# Design review of a minibinder for an Enterobacteriaceae transcriptional regulatory protein

The target is a transcriptional regulatory protein from Enterobacteriaceae, or possibly one domain of it.

Target sequence: MFNVLVVDDDAMVAGLNQLFISRVADFHCCGIASTIGEAEQMLSQLPQIDLVLLDVYMQHENGLSLLPVLRASGRHIDTIMITSAADASTVQTAMRYGVVDYLIKPFQFPRFEEALLTWRKRHMLRQAKSSYVQSEVDDLLRSSLPRQEGNRRLPKGLTPQTLRLVCRWIDTHQARDFSTNELAAALLISRVSCRKYLIWLEQTGILYTTNHYGMTGRPEYRYQLIGEHVALLRQYSQ

Starting binder sequence: MRSTIKEAMDMLLDLLYFYYSGKPSEEEMKEKYEEAMEKMKEMEDTSGLNEKEQKAFEELKEFLKKMYKSMMERYEKRQ

Folding the sequences together gives this model.
Amino acid sequence: MFNVLVVDDDAMVAGLNQLFISRVADFHCCGIASTIGEAEQMLSQLPQIDLVLLDVYMQHENGLSLLPVLRASGRHIDTIMITSAADASTVQTAMRYGVVDYLIKPFQFPRFEEALLTWRKRHMLRQAKSSYVQSEVDDLLRSSLPRQEGNRRLPKGLTPQTLRLVCRWIDTHQARDFSTNELAAALLISRVSCRKYLIWLEQTGILYTTNHYGMTGRPEYRYQLIGEHVALLRQYSQ
Amino acid sequence: MRSTIKEAMDMLLDLLYFYYSGKPSEEEMKEKYEEAMEKMKEMEDTSGLNEKEQKAFEELKEFLKKMYKSMMERYEKRQ
């Protein structure tokens, strides 16, 4: 059971985070702090805090000020930022303090779940080993970094020819999201096949998913190009 | 985790973001809440949830109600 401290001054947001934590396996919200002072008190009183979910913008404080306190404590407590703050200075400051993830509002629950489960996987690997071989170090660093160049070898079942068609179509729709069905109809290939390419493109960091309630009222996963990665997309389009 | 439960969690997020980002009137917020509750009921009736999943879904419904109550109290304080 991993103990999570939520630090956020908005009771509705903090309560939602607590609820979300309870729905992810092996996680438990052990406290909610509405100020940095409360967070520090809980950290001193609760010796088994594994993870902190931290907002930057609190009514009278900057949540980033907790990060140096955590570092100075010498305790093995990781931090995930959950915040509307998206400016480069704030993100870079958080990264310098070694936060393990950064969730920019608005987000969808799968991204929240992914953040916790990725942390759990990395944490369990660290606990299981007294030392690492190079490949394990590379894997740990890769999970915390953006996707590298588009030179990755394709998984079995994907072909360069079809990937090229998919990426060319996405390039013409850069400013718009799309569904698996839209791609399948446009390229006249099966939805199962399209989904394989879209999942891979999401895993490589070229696409992200959004959950959208359309006019039908039925939720639908849609994909969109991450604008900073258009060059990676175009490498596959050739 | 069951996709119905994840979908309900996203509805809670959508309601929260609507409140903070959309800056809705009290009437618009009420309409959004009622729409969300109706959808929750439909999802519950059609999903075939087991006992554990049903408990989780009830917890999400109760949180939705609490969140809405908090929003309505904030509208009342603005008056």
């Amino acid at each position: 059971m991993f103990n999570v401290l939520v630090v956020d001054d908005d009771a509705m947001v903090a309560g939602l985070n607590q609820l979300f934590i309870s729905r992810v396996a092996d996680f438990h919200c052990c406290g909610i702090a509405s100020t940095i002072g409360e967070a520090e008190q809980m950290l001193s009183q609760l010796p088994q805090i594994d993870l902190v979910l931290l907002d930057v913008y609190m009514q009278h404080e900057n949540g980033l000020s907790l990060l140096p306190v955590l570092r100075a404590s010498g305790r093995h407590i990781d931090t995930i930022m959950i915040t509307s703050a998206a400016d480069a200075s704030t993100v870079q400051t958080a990264m310098r303090y070694g936060v393990v993830d950064y969730l920019i509002k608005p987000f969808q629950f799968p991204r929240f779940e992914e953040a916790l489960l990725t942390w759990r996987k990395r944490h369990m690997l660290r606990q299981a080993k007294s030392s690492y071989v190079q490949s394990e170090v590379d894997d740990l660093l890769r999970s915390s970094l953006p996707r590298q160049e588009g030179n990755r070898r394709l998984p079995k079942g994907l072909t360069p020819q079809t990937l090229r068609l998919v990426c060319r179509w996405i390039d013409t729709h850069q400013a718009r999201d799309f569904s698996t069905n839209e791609l399948a109809a446009a390229l006249l290939i099966s939805r199962v096949s399209c989904r394989k390419y879209l999942i891979w493109l999401e895993q490589t960091g070229i696409l992200y998913t959004t959950n959208h309630y359309g006019m039908t009222g039925r939720p639908e996963y849609r994909y969109q190009l991450i604008g900073e990665h258009v060059a990676l997309l175009r490498q596959y389009s050739q | 985790m069951r996709s119905t439960i994840k979908e309900a969690m996203d509805m809670l997020l959508d309601l929260l973001y609507f409140y903070y980002s959309g800056k809705p009137s009290e009437e618009e917020m009420k309409e959004k809440y009622e729409e969300a509750m109706e959808k929750m009921k439909e999802m519950e009736d059609t999903s075939g949830l087991n006992e554990k999943e049903q408990k989780a879904f009830e917890e999400l419904k109760e949180f939705l109600k609490k969140m809405y109550k908090s929003m309505m109290e904030r509208y009342e304080k603005r008056q």

All structures and effects on binding described here are computed predictions, not laboratory measurements.

1. The first candidate is A56→G/R74→N, both in binder helix 3. A56 grazes target R23, while R74 forms a salt bridge with target D10 and rests against target M12. It ranks far lower than the starting design, which remains the parent sequence. No reliable bound arrangement emerges. Asparagine cannot supply the positive charge and glycine may loosen the helix, so either swap could be responsible.

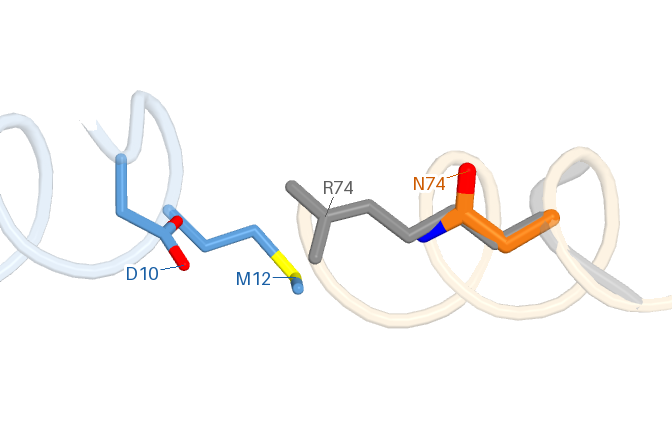
R74→N beside target D10 and M12, with the old side chain in gray, the new one in orange and target residues in blue. These views use one predicted model apiece and draw its polar contacts as dashes; a bond that most other predictions lack is treated as absent in the text.

2. L60→Q/F63→L changes the middle of helix 3, where L60 touches target L19 and F63 covers target G15, L16 and L19. The pair ranks lower than the parent sequence and is dropped. Both new side chains keep those partners, Q60 adds a hydrogen bond to target R23, and binder D10 and L13 lose their packing against target Q108 and F107, respectively. Leucine may cover the surface over a glycine less well than a flat ring does.

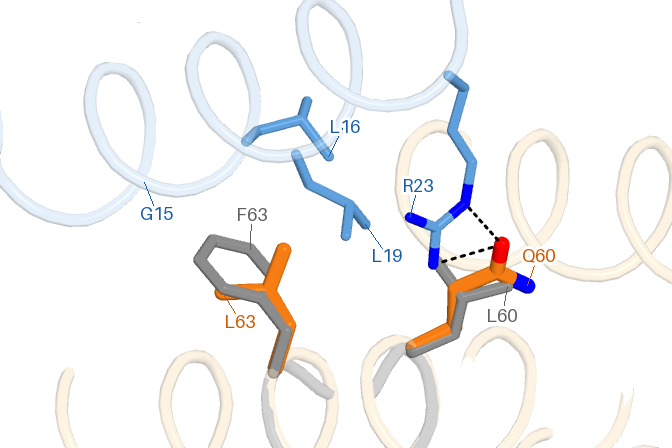
L60→Q/F63→L with target G15, L16, L19 and R23.

3. Next is M1→L/D10→E/L12→Q/Y17→A. The binder's terminal M1 lies against target R23 and F109. In helix 1, binder D10 touches target Q108 and hydrogen-bonds to the target F109 backbone, L12 meets target L16, and Y17 rests on target P106 while bonding to the target F107 backbone. This candidate ranks lower, so the parent sequence stands. E10 keeps its backbone bond and Q12 its partner, but L1 loses target R23 and A17 only brushes target P106. Removing the tyrosine and setting an amide against a leucine are both plausible costs.

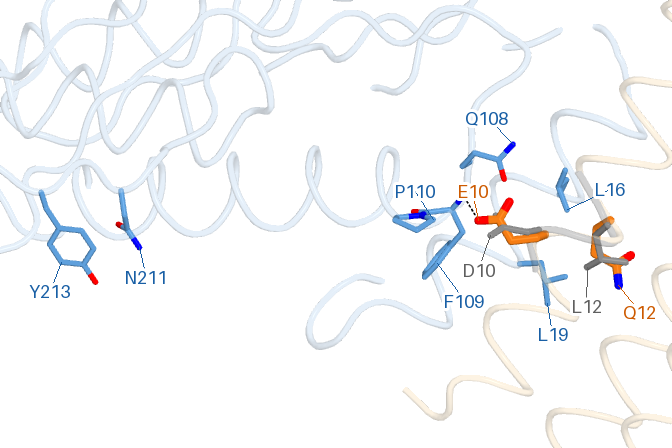
D10→E/L12→Q near target L16, L19, Q108 and F109.

4. D14→W/K39→R alters two peripheral positions: D14 in helix 1 just reaches target Q108, and K39 in helix 2 has no consistent partner. The result ranks far lower, and neither swap is kept. Neither new residue settles against the target, yet the binder shifts, losing the packing of its K6 on target F109 and its D10 on target Q108. Tryptophan's bulk may disturb how helix 1 sits.

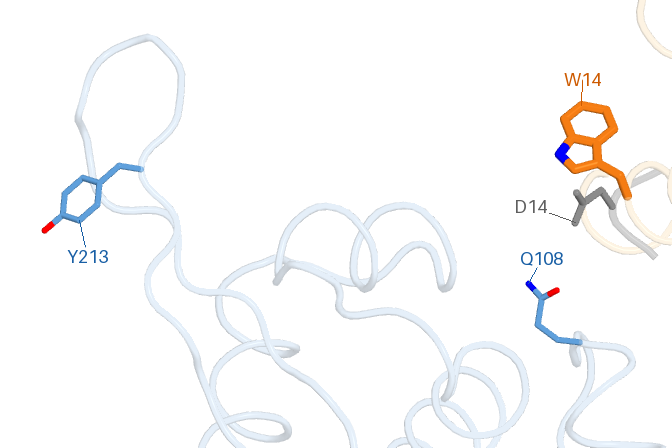
D14→W with target Q108 and Y213.

5. In D10→E/L12→F/Y17→W/A56→L, every side chain grows. Binder D10 and Y17 hold the target backbone at F109 and F107, L12 touches target L16, and A56 skims target R23. The candidate ranks far lower and is set aside. Both backbone bonds survive, F12 adds target L19, W17 spreads across target K105 to F107, and L56 leans on target R23. These contacts do not explain the fall.

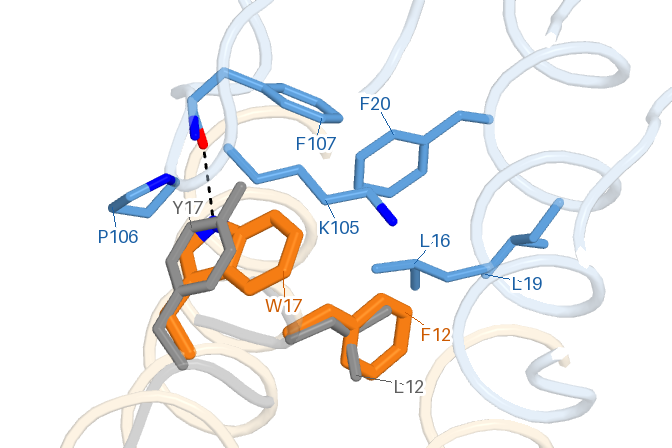
L12→F/Y17→W among target L16, L19, F20, K105, P106 and F107.

6. D10→N/S21→Q changes the helix 1 aspartate that meets target Q108 and the F109 backbone, along with a serine that has no regular partner. It ranks higher and becomes the parent sequence. N10 preserves the aspartate's contacts, while Q21 lightly touches target K105 and P106. A neutral amide may cost less to withdraw from water than a carboxylate, although the two swaps are not tested separately.

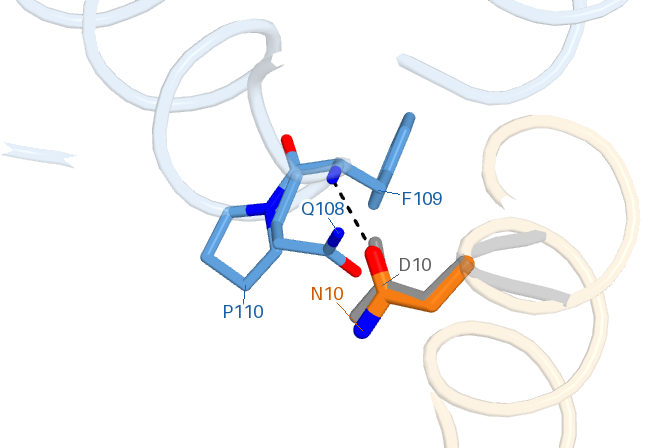
D10→N beside target Q108, F109 and P110.

7. D14→L/Q21→S/F63→M/R74→E spans helices 1 and 3. D14 now hydrogen-bonds to target Q108, Q21 brushes target K105 and P106, F63 covers target G15, L16 and L19, and R74 engages target D10 and M12. Ranking lower, the set is not adopted. L14, S21 and E74 make no lasting contact, and M63 loses target L16. The missing hydrogen bond, reduced hydrophobic cover and reversed charge could each contribute.

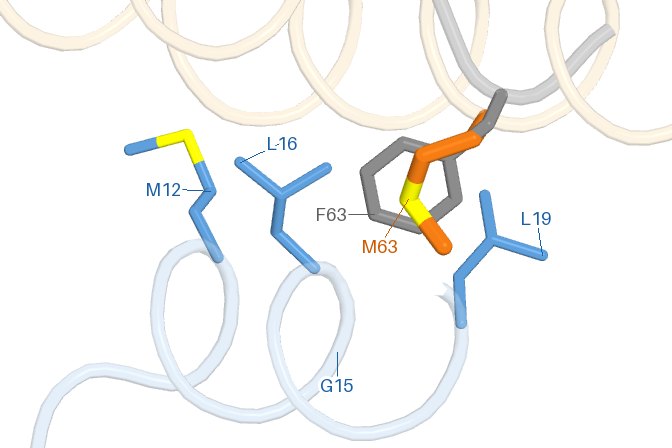
F63→M with target M12, G15, L16 and L19.

8. K6→L/L12→F/Y20→F/Q21→E runs along helix 1. K6 lies on target F109 and pairs with target E113, L12 meets target L16, Y20 hydrogen-bonds to target D10 and touches target M12, and Q21 borders target K105 and P106. This combination ranks far lower and is discarded. Its placement is too uncertain for contacts to be read. Losing the lysine's salt bridge may matter, as may crowding by F12, which also appears in candidate 5.

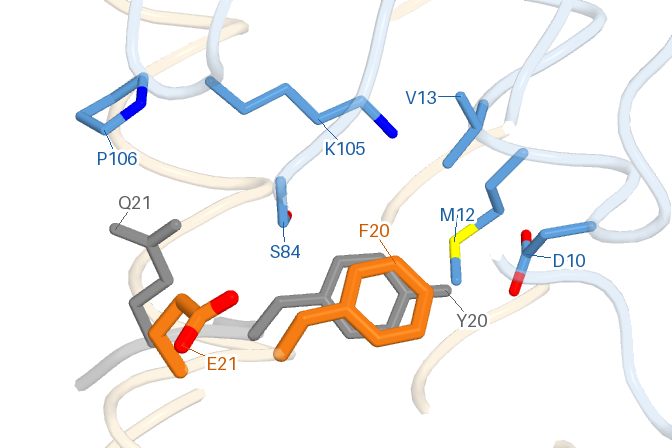
Y20→F/Q21→E near target D10, M12, V13, K105 and P106.

9. M9→N/F63→I replaces a helix 1 methionine nestled against target F20, R23 and F109, and the ring over target G15, L16 and L19. The parent sequence stays, as this candidate ranks far lower. No dependable complex is predicted. Asparagine is probably too short and polar for the aromatic patch, and branched isoleucine may fit poorly in the ring's place.

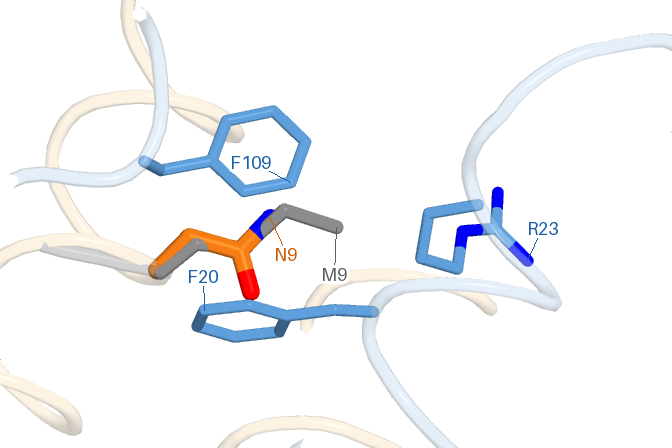
M9→N with target F20, R23 and F109.

10. M1→P/K6→Y edits the binder's N-terminal end, where M1 touches target R23 and F109, and K6 engages target F109 and E113. It ranks about level with the parent sequence, which is retained. P1 has no stable contact, while Y6 lies against both of the lysine's partners and hydrogen-bonds to target E113. This suggests that M1 is dispensable and tyrosine can stand in for lysine, though opposing effects could cancel.

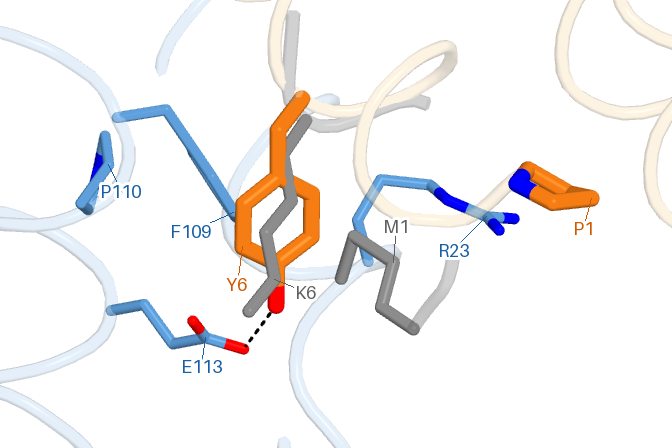
M1→P/K6→Y beside target R23, F109, P110 and E113.

11. N10→L/F18→W exchanges the asparagine that meets target Q108 and the F109 backbone, plus a helix 1 residue with no settled partner. It ranks far lower and goes no further. L10 merely grazes target Q108, W18 stays unengaged, and the binder loses the links from K6 to target E113, L13 to target F107 and D14 to target Q108. Leucine's side chain cannot hydrogen-bond, which likely loosens this whole stretch.

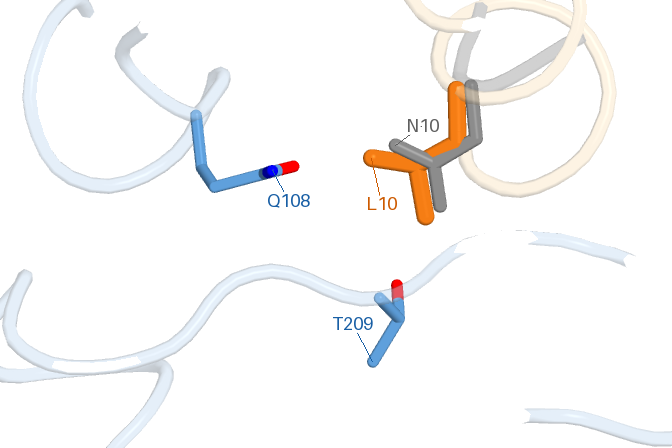
N10→L with target Q108 and T209.

12. The next set is L16→A/Q21→F/F63→Y/M67→R. Binder L16 touches target V13, Q21 skirts target K105 and P106, F63 covers target G15, L16 and L19, and M67 in helix 3 meets target M12. The candidate ranks far lower, leaving the parent sequence unchanged. The binder cannot be placed with confidence. Shrinking a leucine while bringing a hydroxyl and a charge to a nonpolar surface is a plausible cause.

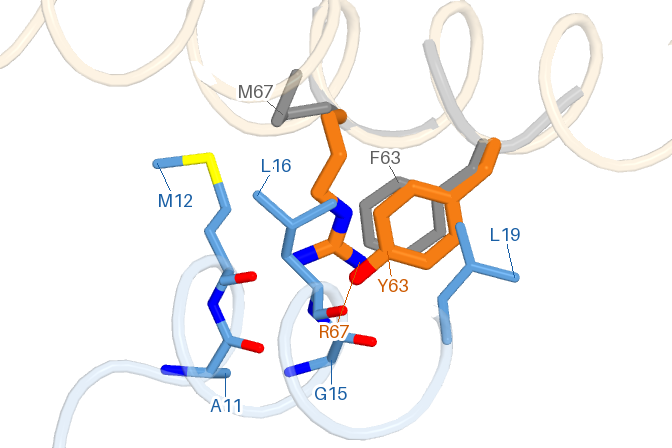
F63→Y/M67→R near target A11, M12, G15, L16 and L19.

13. M1→P/I5→E/Y20→E/M43→L follows. M1 rests on target R23 and F109, and Y20 bonds to target D10 and touches target M12; I5 in helix 1 and M43 in helix 2 lack regular partners. This candidate ranks higher, and all four swaps enter the parent sequence. E5 forms a salt bridge with target R23, which P1 now only skims, and that arginine also gains contact with binder L60 and the A56 backbone. E20 sits near the like-charged target D10, and L43 stays uninvolved. The gains around the arginine may outweigh that repulsion, but no swap is isolated.

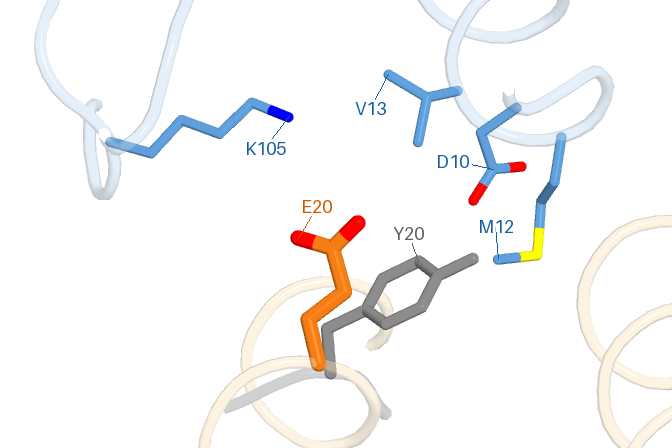
Y20→E with target D10, M12, V13 and K105.

14. L16→F/F63→L trades residue types between helices: binder L16 touches target V13, and F63 covers target G15, L16 and L19. The trade ranks far lower and is not kept. Both positions retain their partners, and binder F16 and M67 gain target L16, while L60 loses target R23. The contacts hardly account for so large a drop, though F63→L also features in candidate 2, suggesting that the ring's shape matters.

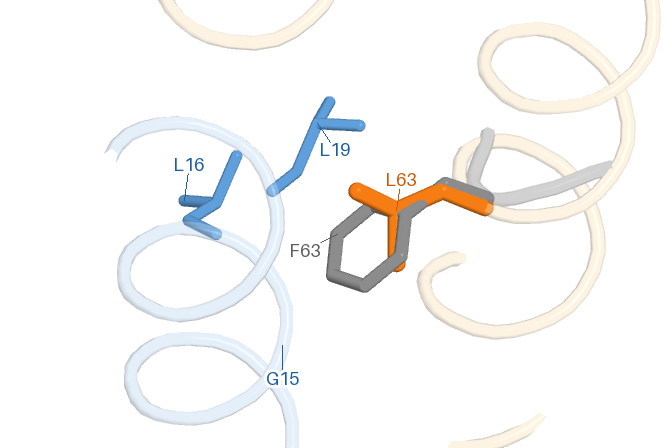
F63→L against target G15, L16 and L19.

15. D14→V/R74→A replaces the aspartate bonded to target Q108 and the arginine that engages target D10 and M12. Against the parent sequence it ranks far lower, and it is dropped. Neither new residue holds a contact, and Y17 loses its bond to the target F107 backbone, although binder S70 regains target M12. The lost polar links probably help keep both helices aligned.

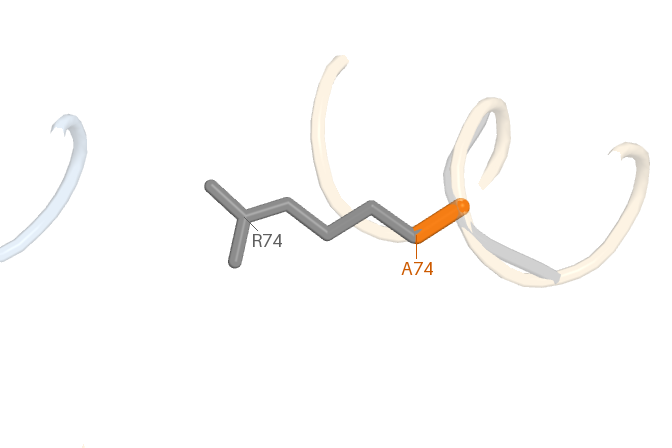
R74→A, with no target residue near enough to draw.

Candidate 13 is the best design overall. It carries M1→P/I5→E/D10→N/Y20→E/S21→Q/M43→L, ranks far higher than the starting design and has a confidently predicted interface.

Final binder sequence: PRSTEKEAMNMLLDLLYFYEQGKPSEEEMKEKYEEAMEKMKELEDTSGLNEKEQKAFEELKEFLKKMYKSMMERYEKRQ

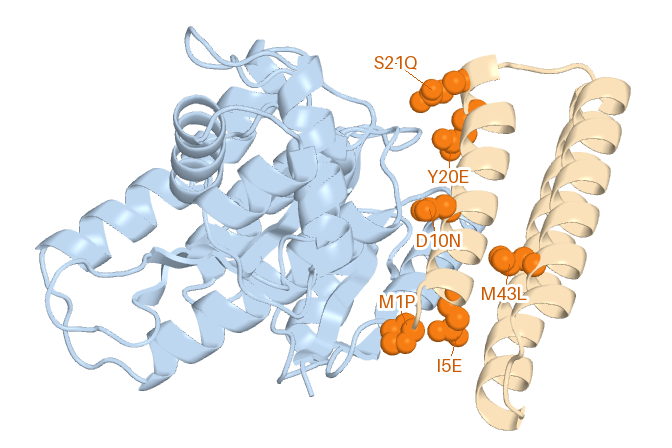
The final complex, with the target in pale blue, the binder in pale orange and side chains that differ from the start as orange spheres.

The predictions favor a hydrophobic face built from binder helices 1 and 3. M9 and L13 meet the aromatic patch of target F20, F107 and F109. Binder L12, L16, L60 and F63 cover the target helix from V13 to L19, while Y19, M67 and M71 surround target M12. Every candidate that replaces F63 ranks lower, though always alongside other swaps.

Around that face, they favor matched polar groups: an amide at position 10 and tyrosine at 17 for the target backbone, aspartate at 14 for target Q108, glutamates at 5 and 59 for target R23, and arginine at 74 for target D10. Position 6 appears to accept lysine or tyrosine beside target E113, and positions 1, 20 and 43 seem more forgiving.

The predictions disfavor combinations that put polar residues in the hydrophobic face, put nonpolar ones at 10 or 14, or remove R74. Extra bulk is also no dependable route to better predicted binding, even when it adds contacts.